The nanobody covered a surface of the target, a Panacea domain-containing protein from Pseudomonadota, formed by several helices, neighbouring loops and a short strand near the C terminus.

Target sequence: MTSAIAVAQAFLDLAAKEGRSLTNMQLQKLVFFSHGIHLAAFGEALIHDPVKAWDFGPVIPPLYEKLQRFGRGDVARELAPETRDTLDPAGKEFQAIRAVWKAYGKKDGWSLSEISHLDGSPWDEIWNKRRMRYCEIPNDLIRSYYSDRVKHTGTSQVA

Starting nanobody sequence: EVQLVESGGGLVQPGGSLRLSCAASGFSRSFKDMGWFRQAPGQEREFVALIYTGGKYTDYSDSAKGRFTISRDNAKNTVYLQMNSLKPEDTGVYFCAAMQTSEGDSRFIYSIYWGQGTQVTVSS

Co-folded model of the target and the binder:
């Protein structure tokens, strides 16, 4: 388990290798999606920070505060370089990060926000259906939803 | 077609040891990551251990750490789980898994290929 800021730095590093930049909105969504995949694939939380349901989707408040100074523009490539040592590039945390980067890394913030708003999504459940606006989105809800985003191939049976 | 075949399960007394094996075939290229998951009756399948390409990096669940050791033989495309100091709560079906990022399907973000499972029973 790591911080949302550490995961954000990992995404900034992946983007930099491709000569690209990321915005606050992109980072909020990419970090959130990584947390969802890590929960679904490994049954463990990726980040220890709370995820909240805000107007434009799931937001991680400590990360939002760190990124506010960039407004709608590009986030600095060296947001929190000291956090790089907290993530092993070969670890399961980074596998979730790479999976999300491959699937969503080229999408803009509006597209990622739309994905986070889909009917039945964790944000939709908290924000619209339960009307618990600005409240925490529970990890069990996130895990349940993202279980359908992990492809399972093969037949399981008791030997 | 991808096939993962587990072996080495069985009945063992508490404190005993077992070694599970998983032979992988049918990949068009070497799979990147392999691991073990387990499922007790009435429970969700849970992560146990993961080993990465090259066999240099390993990762374990809290319950496995210090008792289980994952290893791989790249020449045989086989992954092993050495389980020591076994406890009744380790009882379940152990599944070999091969994992990778999804290829070109926008619905899925991650892929897990499962074996058929091998039963491990630790009886008091």
């Amino acid at each position: 388990m790591t911080s949302a800021i550490a995961v954000a730095q990992a995404f900034l590093d992946l983007a930099a290798k491709e000569g690209r930049s990321l915005t606050n909105m992109q980072l909020q969504k990419l970090v959130f999606f990584s947390h969802g995949i890590h929960l679904a694939a490994f049954g463990e939380a990726l980040i220890h920070d709370p995820v909240k349901a805000w107007d434009f989707g799931p937001v991680i408040p400590p990360l939002y505060e760190k990124l506010q100074r960039f407004g709608r523009g590009d986030v600095a490539r060296e947001l929190a370089p000291e956090t790089r040592d907290t993530l092993d590039p070969a670890g399961k945390e980074f596998q979730a990060i790479r999976a999300v980067w491959k699937a969503y890394g080229k999408k803009d913030g509006w597209s990622l926000s739309e994905i986070s708003h889909l009917d039945g999504s964790p944000w939709d459940e908290i924000w619209n259906k339960r009307r618990m606006r600005y409240c925490e989105i529970p990890n069990d809800l996130i895990r349940s939803y993202y279980s359908d985003r992990v492809k399972h191939t093969g037949t399981s049976q008791v030997a | 077609e991808v096939q993962l075949v587990e072996s080495g399960g069985g009945l063992v007394q508490p404190g005993g040891s077992l070694r599970l094996s998983c032979a992988a075939s049918g990949f068009s290229r070497s799979f990147k990551d392999m691991g073990w998951f387990r499922q007790a009756p009435g429970q969700e399948r849970e992560f146990v251990a993961l080993i990465y390409t090259g066999g240099k990096y390993t990762d374990y669940s809290d319950s496995a750490k210090g008792r289980f050791t994952i290893s791989r033989d790249n020449a045989k495309n086989t992954v092993y789980l050495q389980m020591n100091s076994l406890k009744p709560e380790d009882t379940g079906v152990y599944f070999c898994a091969a994992m990778q990022t999804s290829e070109g399907d926008s619905r899925f973000i991650y892929s897990i290929y499962w074996g058929q499972g091998t039963q491990v029973t630790v009886s008091s």

All structures and effects described here came from computation, and none was measured experimentally. Residues were numbered sequentially along each chain, not by an antibody scheme. Each variant carried swaps in the nanobody and was compared with the working design, the best one up to that point.

S102E with Y110A made the nanobody far less likely to bind, by the model. In CDR3, Ser102 had made a backbone hydrogen bond to target Lys102, while Tyr110 had rested against target Ile37, Ala41, Phe42, Ala99 and Val150. The variant could not be placed reliably. Stripping the ring from this hydrophobic patch was a plausible cause, although the swaps were not separated.

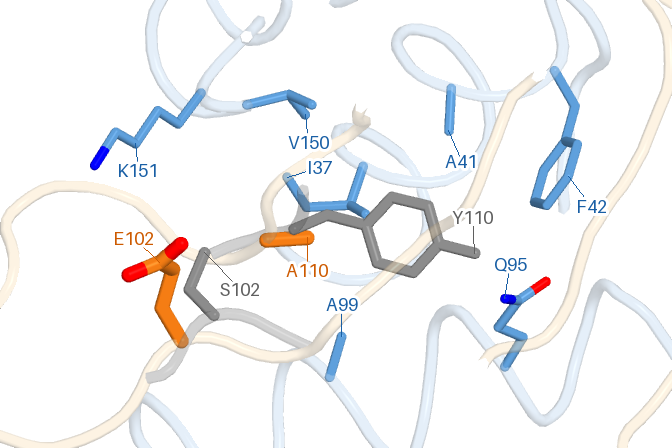
Y110A and S102E, with old side chains in gray, new ones in orange and target residues, including Ile37, Phe42 and Val150, in blue. In every panel, a dashed line is a polar contact in that particular model; the description keeps to bonds found in a majority of the models.

R107W with I109L sharply decreased predicted affinity. Arg107 had lain near the like-charged target Arg149, and Ile109 had nestled among target Ile37, Ala99, Val100, Ala103 and Tyr104. No dependable complex emerged, so neither swap could be singled out.

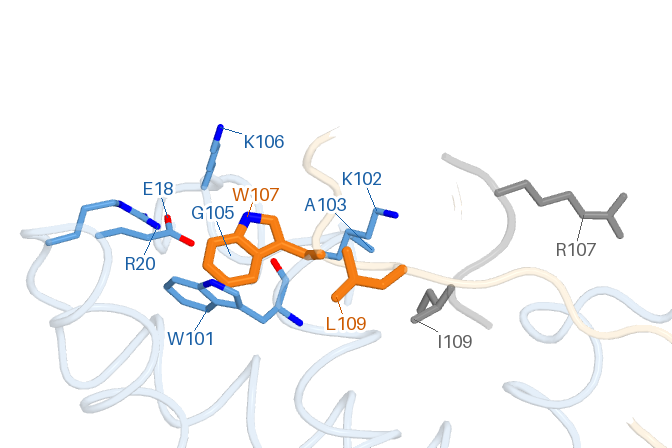
I109L and R107W, overlaid on the earlier design's pose, with target residues including Trp101, Lys102 and Ala103.

I109L with I112A was expected to reduce affinity greatly. Ile109 and Ile112 had paired their backbones with target Arg149, Lys151 and Thr153, and Ile112 had also leaned on target Val150. Alanine may have left that valine poorly covered, but the binding mode was uncertain and both swaps could have contributed.

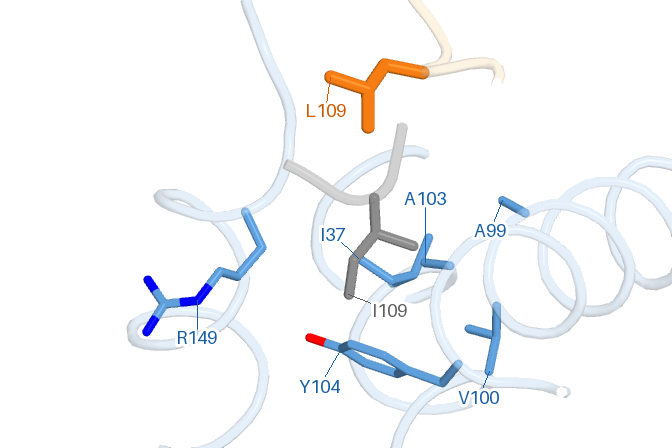
I109L, overlaid on the earlier design's pose, with target residues including Ile37, Ala99 and Tyr104.

D33F greatly increased predicted affinity and entered the working design. Asp33 in CDR1 had touched target Gln95, whereas Phe33 reached both Gln95 and Ala90. The ring probably suited this uncharged spot better than a carboxylate, which is costly to withdraw from water. Elsewhere, binder Trp114 gained a backbone hydrogen bond with target Thr155, and binder Arg107 no longer held its charge close to target Arg149.

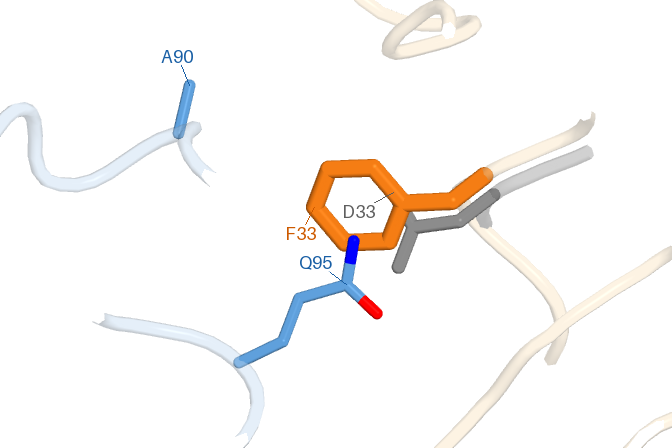
D33F with target Ala90 and Gln95.

With R107L, the nanobody was far less likely to bind, by the model. Arg107 had only grazed target Asp148 and Arg149, yet the variant had no trustworthy placement. Those slight contacts did not explain the loss.

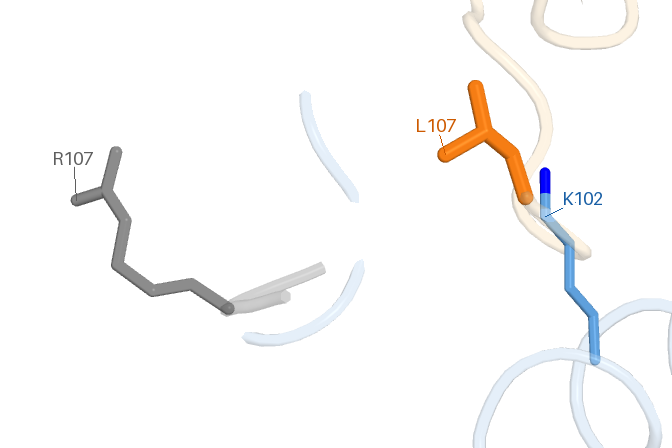
R107L, overlaid on the earlier design's pose, with target Lys102.

L50E caused a large decrease in predicted affinity. Leu50 in CDR2 had lain against target Lys92, while Glu50 formed hydrogen bonds to that residue's backbone and to target Gln95. The new bonds apparently did not repay the cost of replacing nonpolar packing with a partly buried charge.

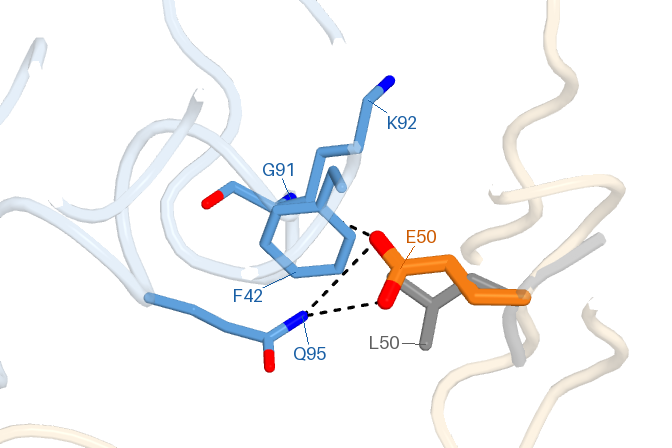
L50E with target Phe42, Gly91, Lys92 and Gln95.

Y110D was expected to reduce affinity severely. In the working design, Tyr110 contacted target Ala41, Phe42 and Gln95 and paired its backbone with target Arg149 and Lys151. Aspartate gave no reliable complex. Together with the earlier alanine variant, this suggested that the site needed a large side chain to cover its nonpolar surface.

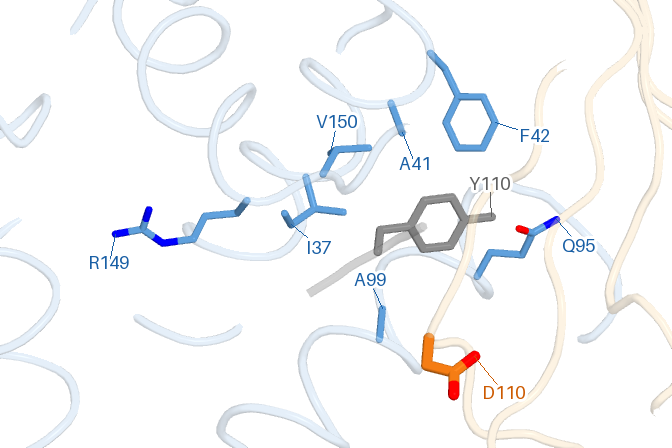
Y110D, overlaid on the earlier design's pose, with target residues including Ala41, Phe42 and Gln95.

S111R decreased predicted affinity. Ser111 had scarcely reached target Lys151, whereas Arg111 pressed against it and brought two positive charges together. Repulsion was a likely cause, and binder Ser102 also lost its backbone hydrogen bond to target Lys102.

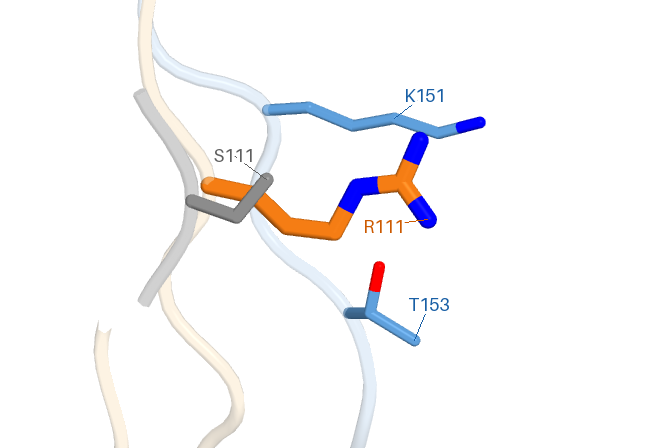
S111R with target Lys151 and Thr153.

F108E left the nanobody less likely to bind, by the model. Like Phe108, Glu108 contacted target Arg149, Val150 and Lys151, but a ring probably covered the valine and the aliphatic stems of the basic residues better. Binder Ile109 also lost packing against target Ala99 and Arg149, and binder Arg45 lost a hydrogen bond to target Ser156.

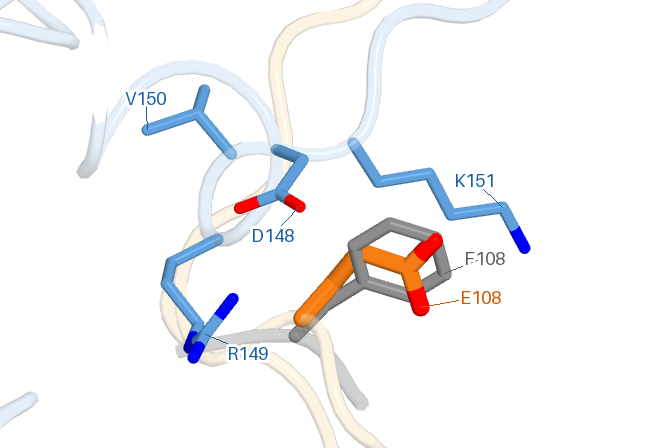
F108E with target Asp148, Arg149, Val150 and Lys151.

Y57D left predicted affinity about the same and was not kept. Tyr57 had covered target Ala90 and Gly91 and hydrogen bonded to the backbone of target Lys92. Asp57 retained the Ala90 contact but approached the like-charged target Asp88. This CDR2 position therefore seemed tolerant.

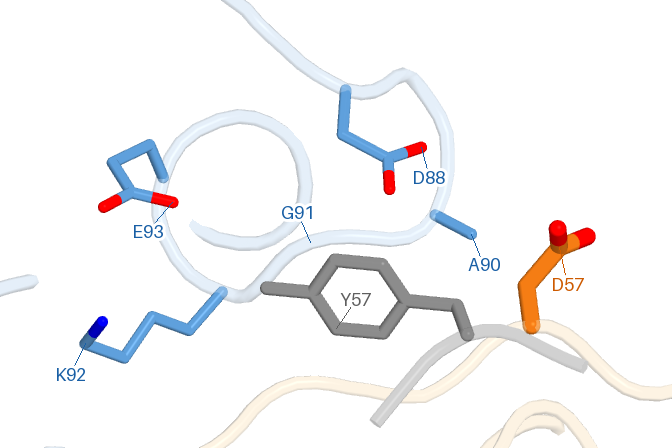
Y57D with target residues including Asp88, Ala90, Gly91 and Lys92.

Y113H was expected to enhance affinity and was carried forward. Tyr113 had simply rested on target Thr153. His113 kept that contact, added a hydrogen bond to the threonine and reached target Gly154. The smaller polar ring apparently made a better match for the end of the strand.

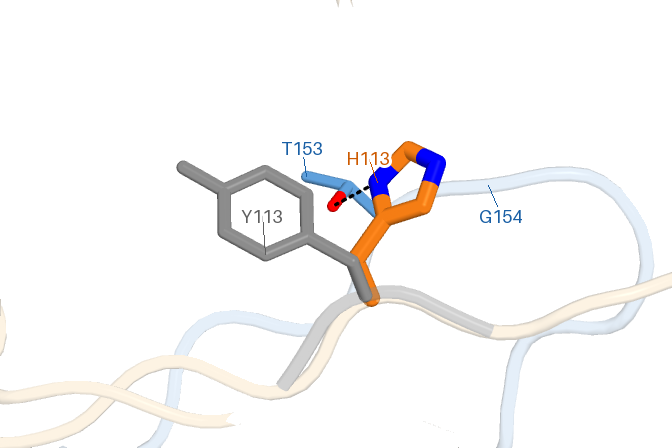
Y113H with target Thr153 and Gly154.

Y52N with T101I increased predicted affinity, and both swaps joined the working design. Asn52 largely gave up the contact Tyr52 had made with target Ala90. Thr101 had touched target Ala99, while Ile101 spread along the helix over Gln95, Arg98 and Ala99. Binder Phe37 and Met99 also gained contact with target Phe42. Broader packing may have explained the gain, but neither swap was tested alone.

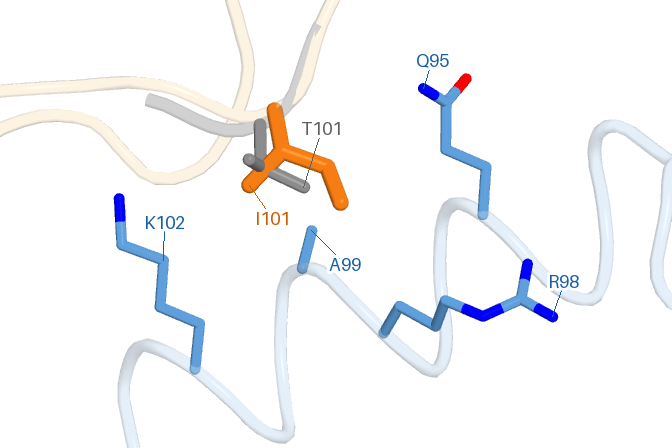
T101I with target Gln95, Arg98, Ala99 and Lys102.

F33Y with S111A made binding far less likely, by the model. Phe33 had fitted against target Gly91, Lys92 and Gln95, whereas Ser111 had only brushed target Lys151. The variant's position on the target was unresolved. An added hydroxyl might have crowded the site around Phe33, though a role for the serine could not be excluded.

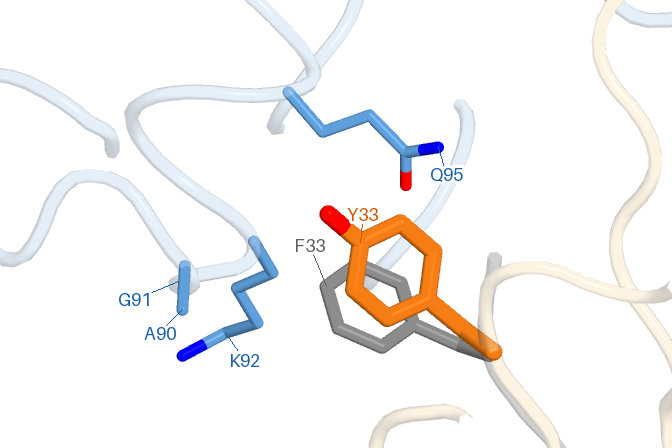
F33Y, overlaid on the earlier design's pose, with target Ala90, Gly91, Lys92 and Gln95.

S111Q had little effect on predicted affinity and was set aside. Gln111 made fuller contact with target Lys151 than serine had, while binder Trp114 lost contact with target Gln157. Tolerance of a long neutral side chain supported charge as the earlier problem with arginine.

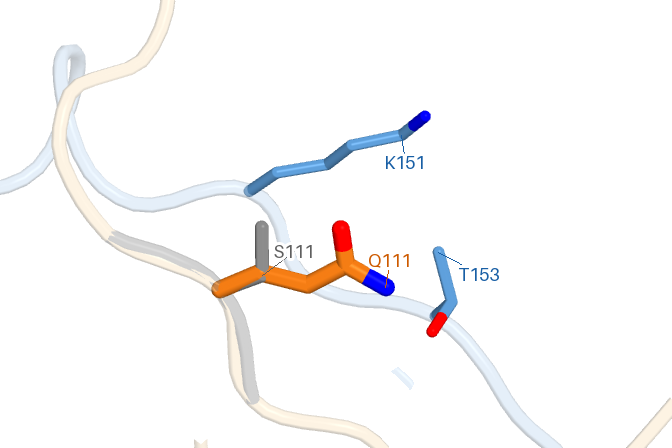
S111Q with target Lys151 and Thr153.

I109L alone was expected to leave affinity essentially unchanged, and isoleucine was retained. Leu109 kept the contacts with target Ile37, Tyr104 and Arg149, including the backbone bond, but lost target Ala99. This pointed to R107W and I112A as the damaging swaps in the earlier pairs, although the working design had since changed.

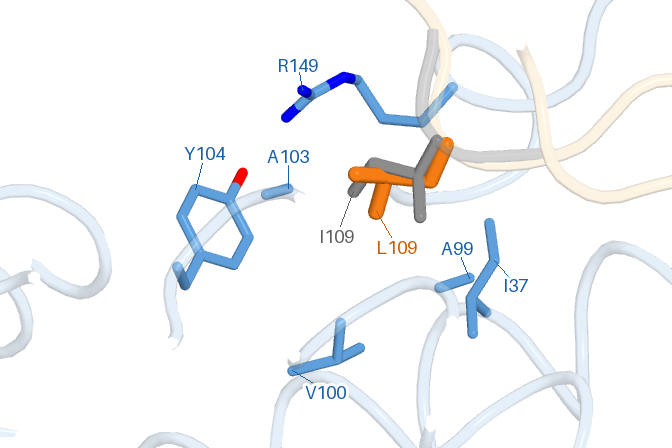
I109L with target residues including Ile37, Ala99, Tyr104 and Arg149.

The K32Y variant was about as likely to bind as the working design, by the model, and was not adopted. Tyr32 preserved the contact of Lys32 with target Gln95, and both touched target Ala90 and hydrogen bonded to its backbone. Binder Phe47 lost contact with target Phe42, perhaps offsetting these additions.

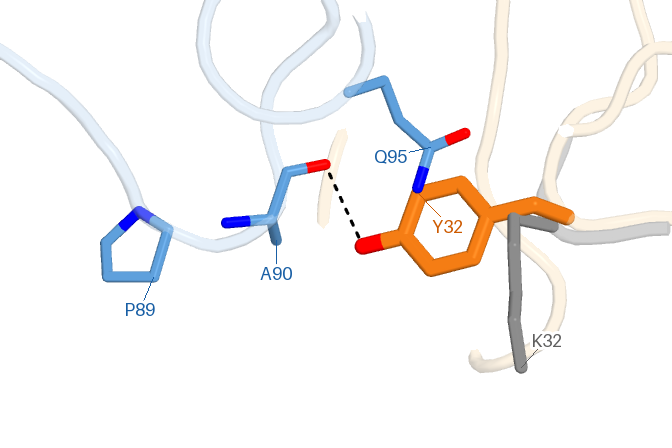
K32Y with target Pro89, Ala90 and Gln95.

After S102Y, predicted affinity held steady, so serine stayed. Tyr102 maintained the backbone hydrogen bond to target Lys102, an interaction that need not depend on the side chain. It also reached target Lys151, while binder Ser106 lost a backbone hydrogen bond to target Arg149.

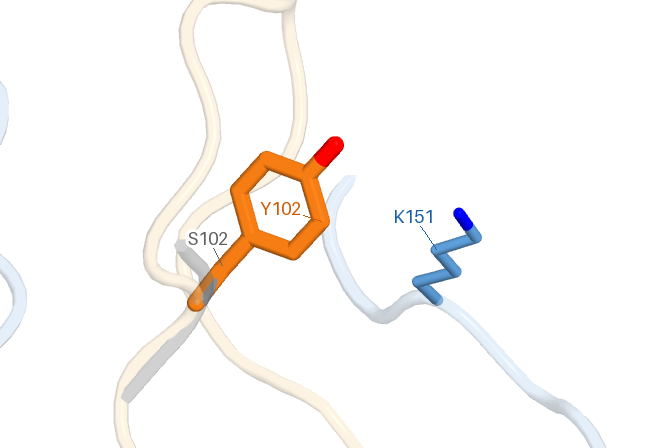
S102Y with target Lys151.

F108I with I112Y steeply decreased predicted affinity. Ile108 lost the contact Phe108 had made with target Val150. Tyr112 kept the packing and strand pairing of Ile112, adding contact with target His152 and hydrogen bonds to target Ala41 and Thr153. However, binder Lys32, Ile101 and Ser106 each lost an interaction, and binder Arg107 approached the like-charged target Arg149. The altered shapes may have shifted CDR3 unfavorably, but neither swap was isolated.

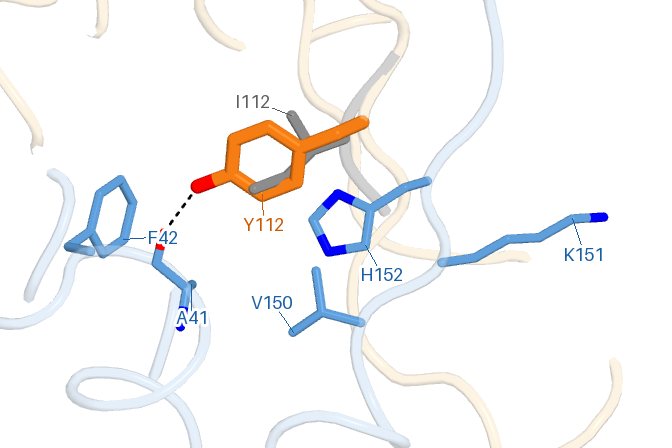
I112Y with target Ala41, Phe42, Val150, Lys151 and His152.

The best design overall carried D33F, Y52N, T101I and Y113H, and was far more likely to bind than the starting nanobody, by the model.

Final nanobody sequence: EVQLVESGGGLVQPGGSLRLSCAASGFSRSFKFMGWFRQAPGQEREFVALINTGGKYTDYSDSAKGRFTISRDNAKNTVYLQMNSLKPEDTGVYFCAAMQISEGDSRFIYSIHWGQGTQVTVSS

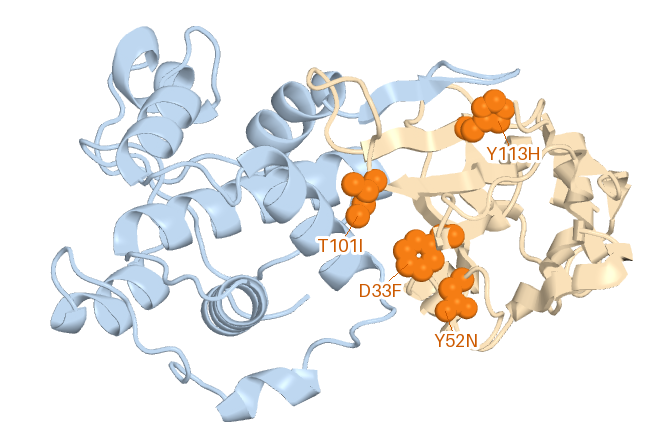
The whole final complex, with the target in pale blue, the nanobody in pale orange and side chains that differ from the start as orange spheres.

The predictions favored a binder whose residues 109, 110, 112 and 114 paired their backbones with the target from Arg149 to Thr155, with hydrophobic side chains covering the adjacent surface. This meant rings at binder positions 108 and 110, isoleucine or leucine at 109, and probably isoleucine at 112. They also favored phenylalanine at 33 against target Gln95, and a hydrogen-bonding histidine at 113 beside target Thr153. Binder Ile101 and Asn52 were supported only as a pair, while positions 32, 57 and 102 each tolerated the single swap tried.

The predictions disfavored acidic side chains at binder packing positions 50, 108 and 110, even with basic target residues nearby. They also argued against a positive charge at 111 next to target Lys151, and against hydrophobic replacements for binder Arg107.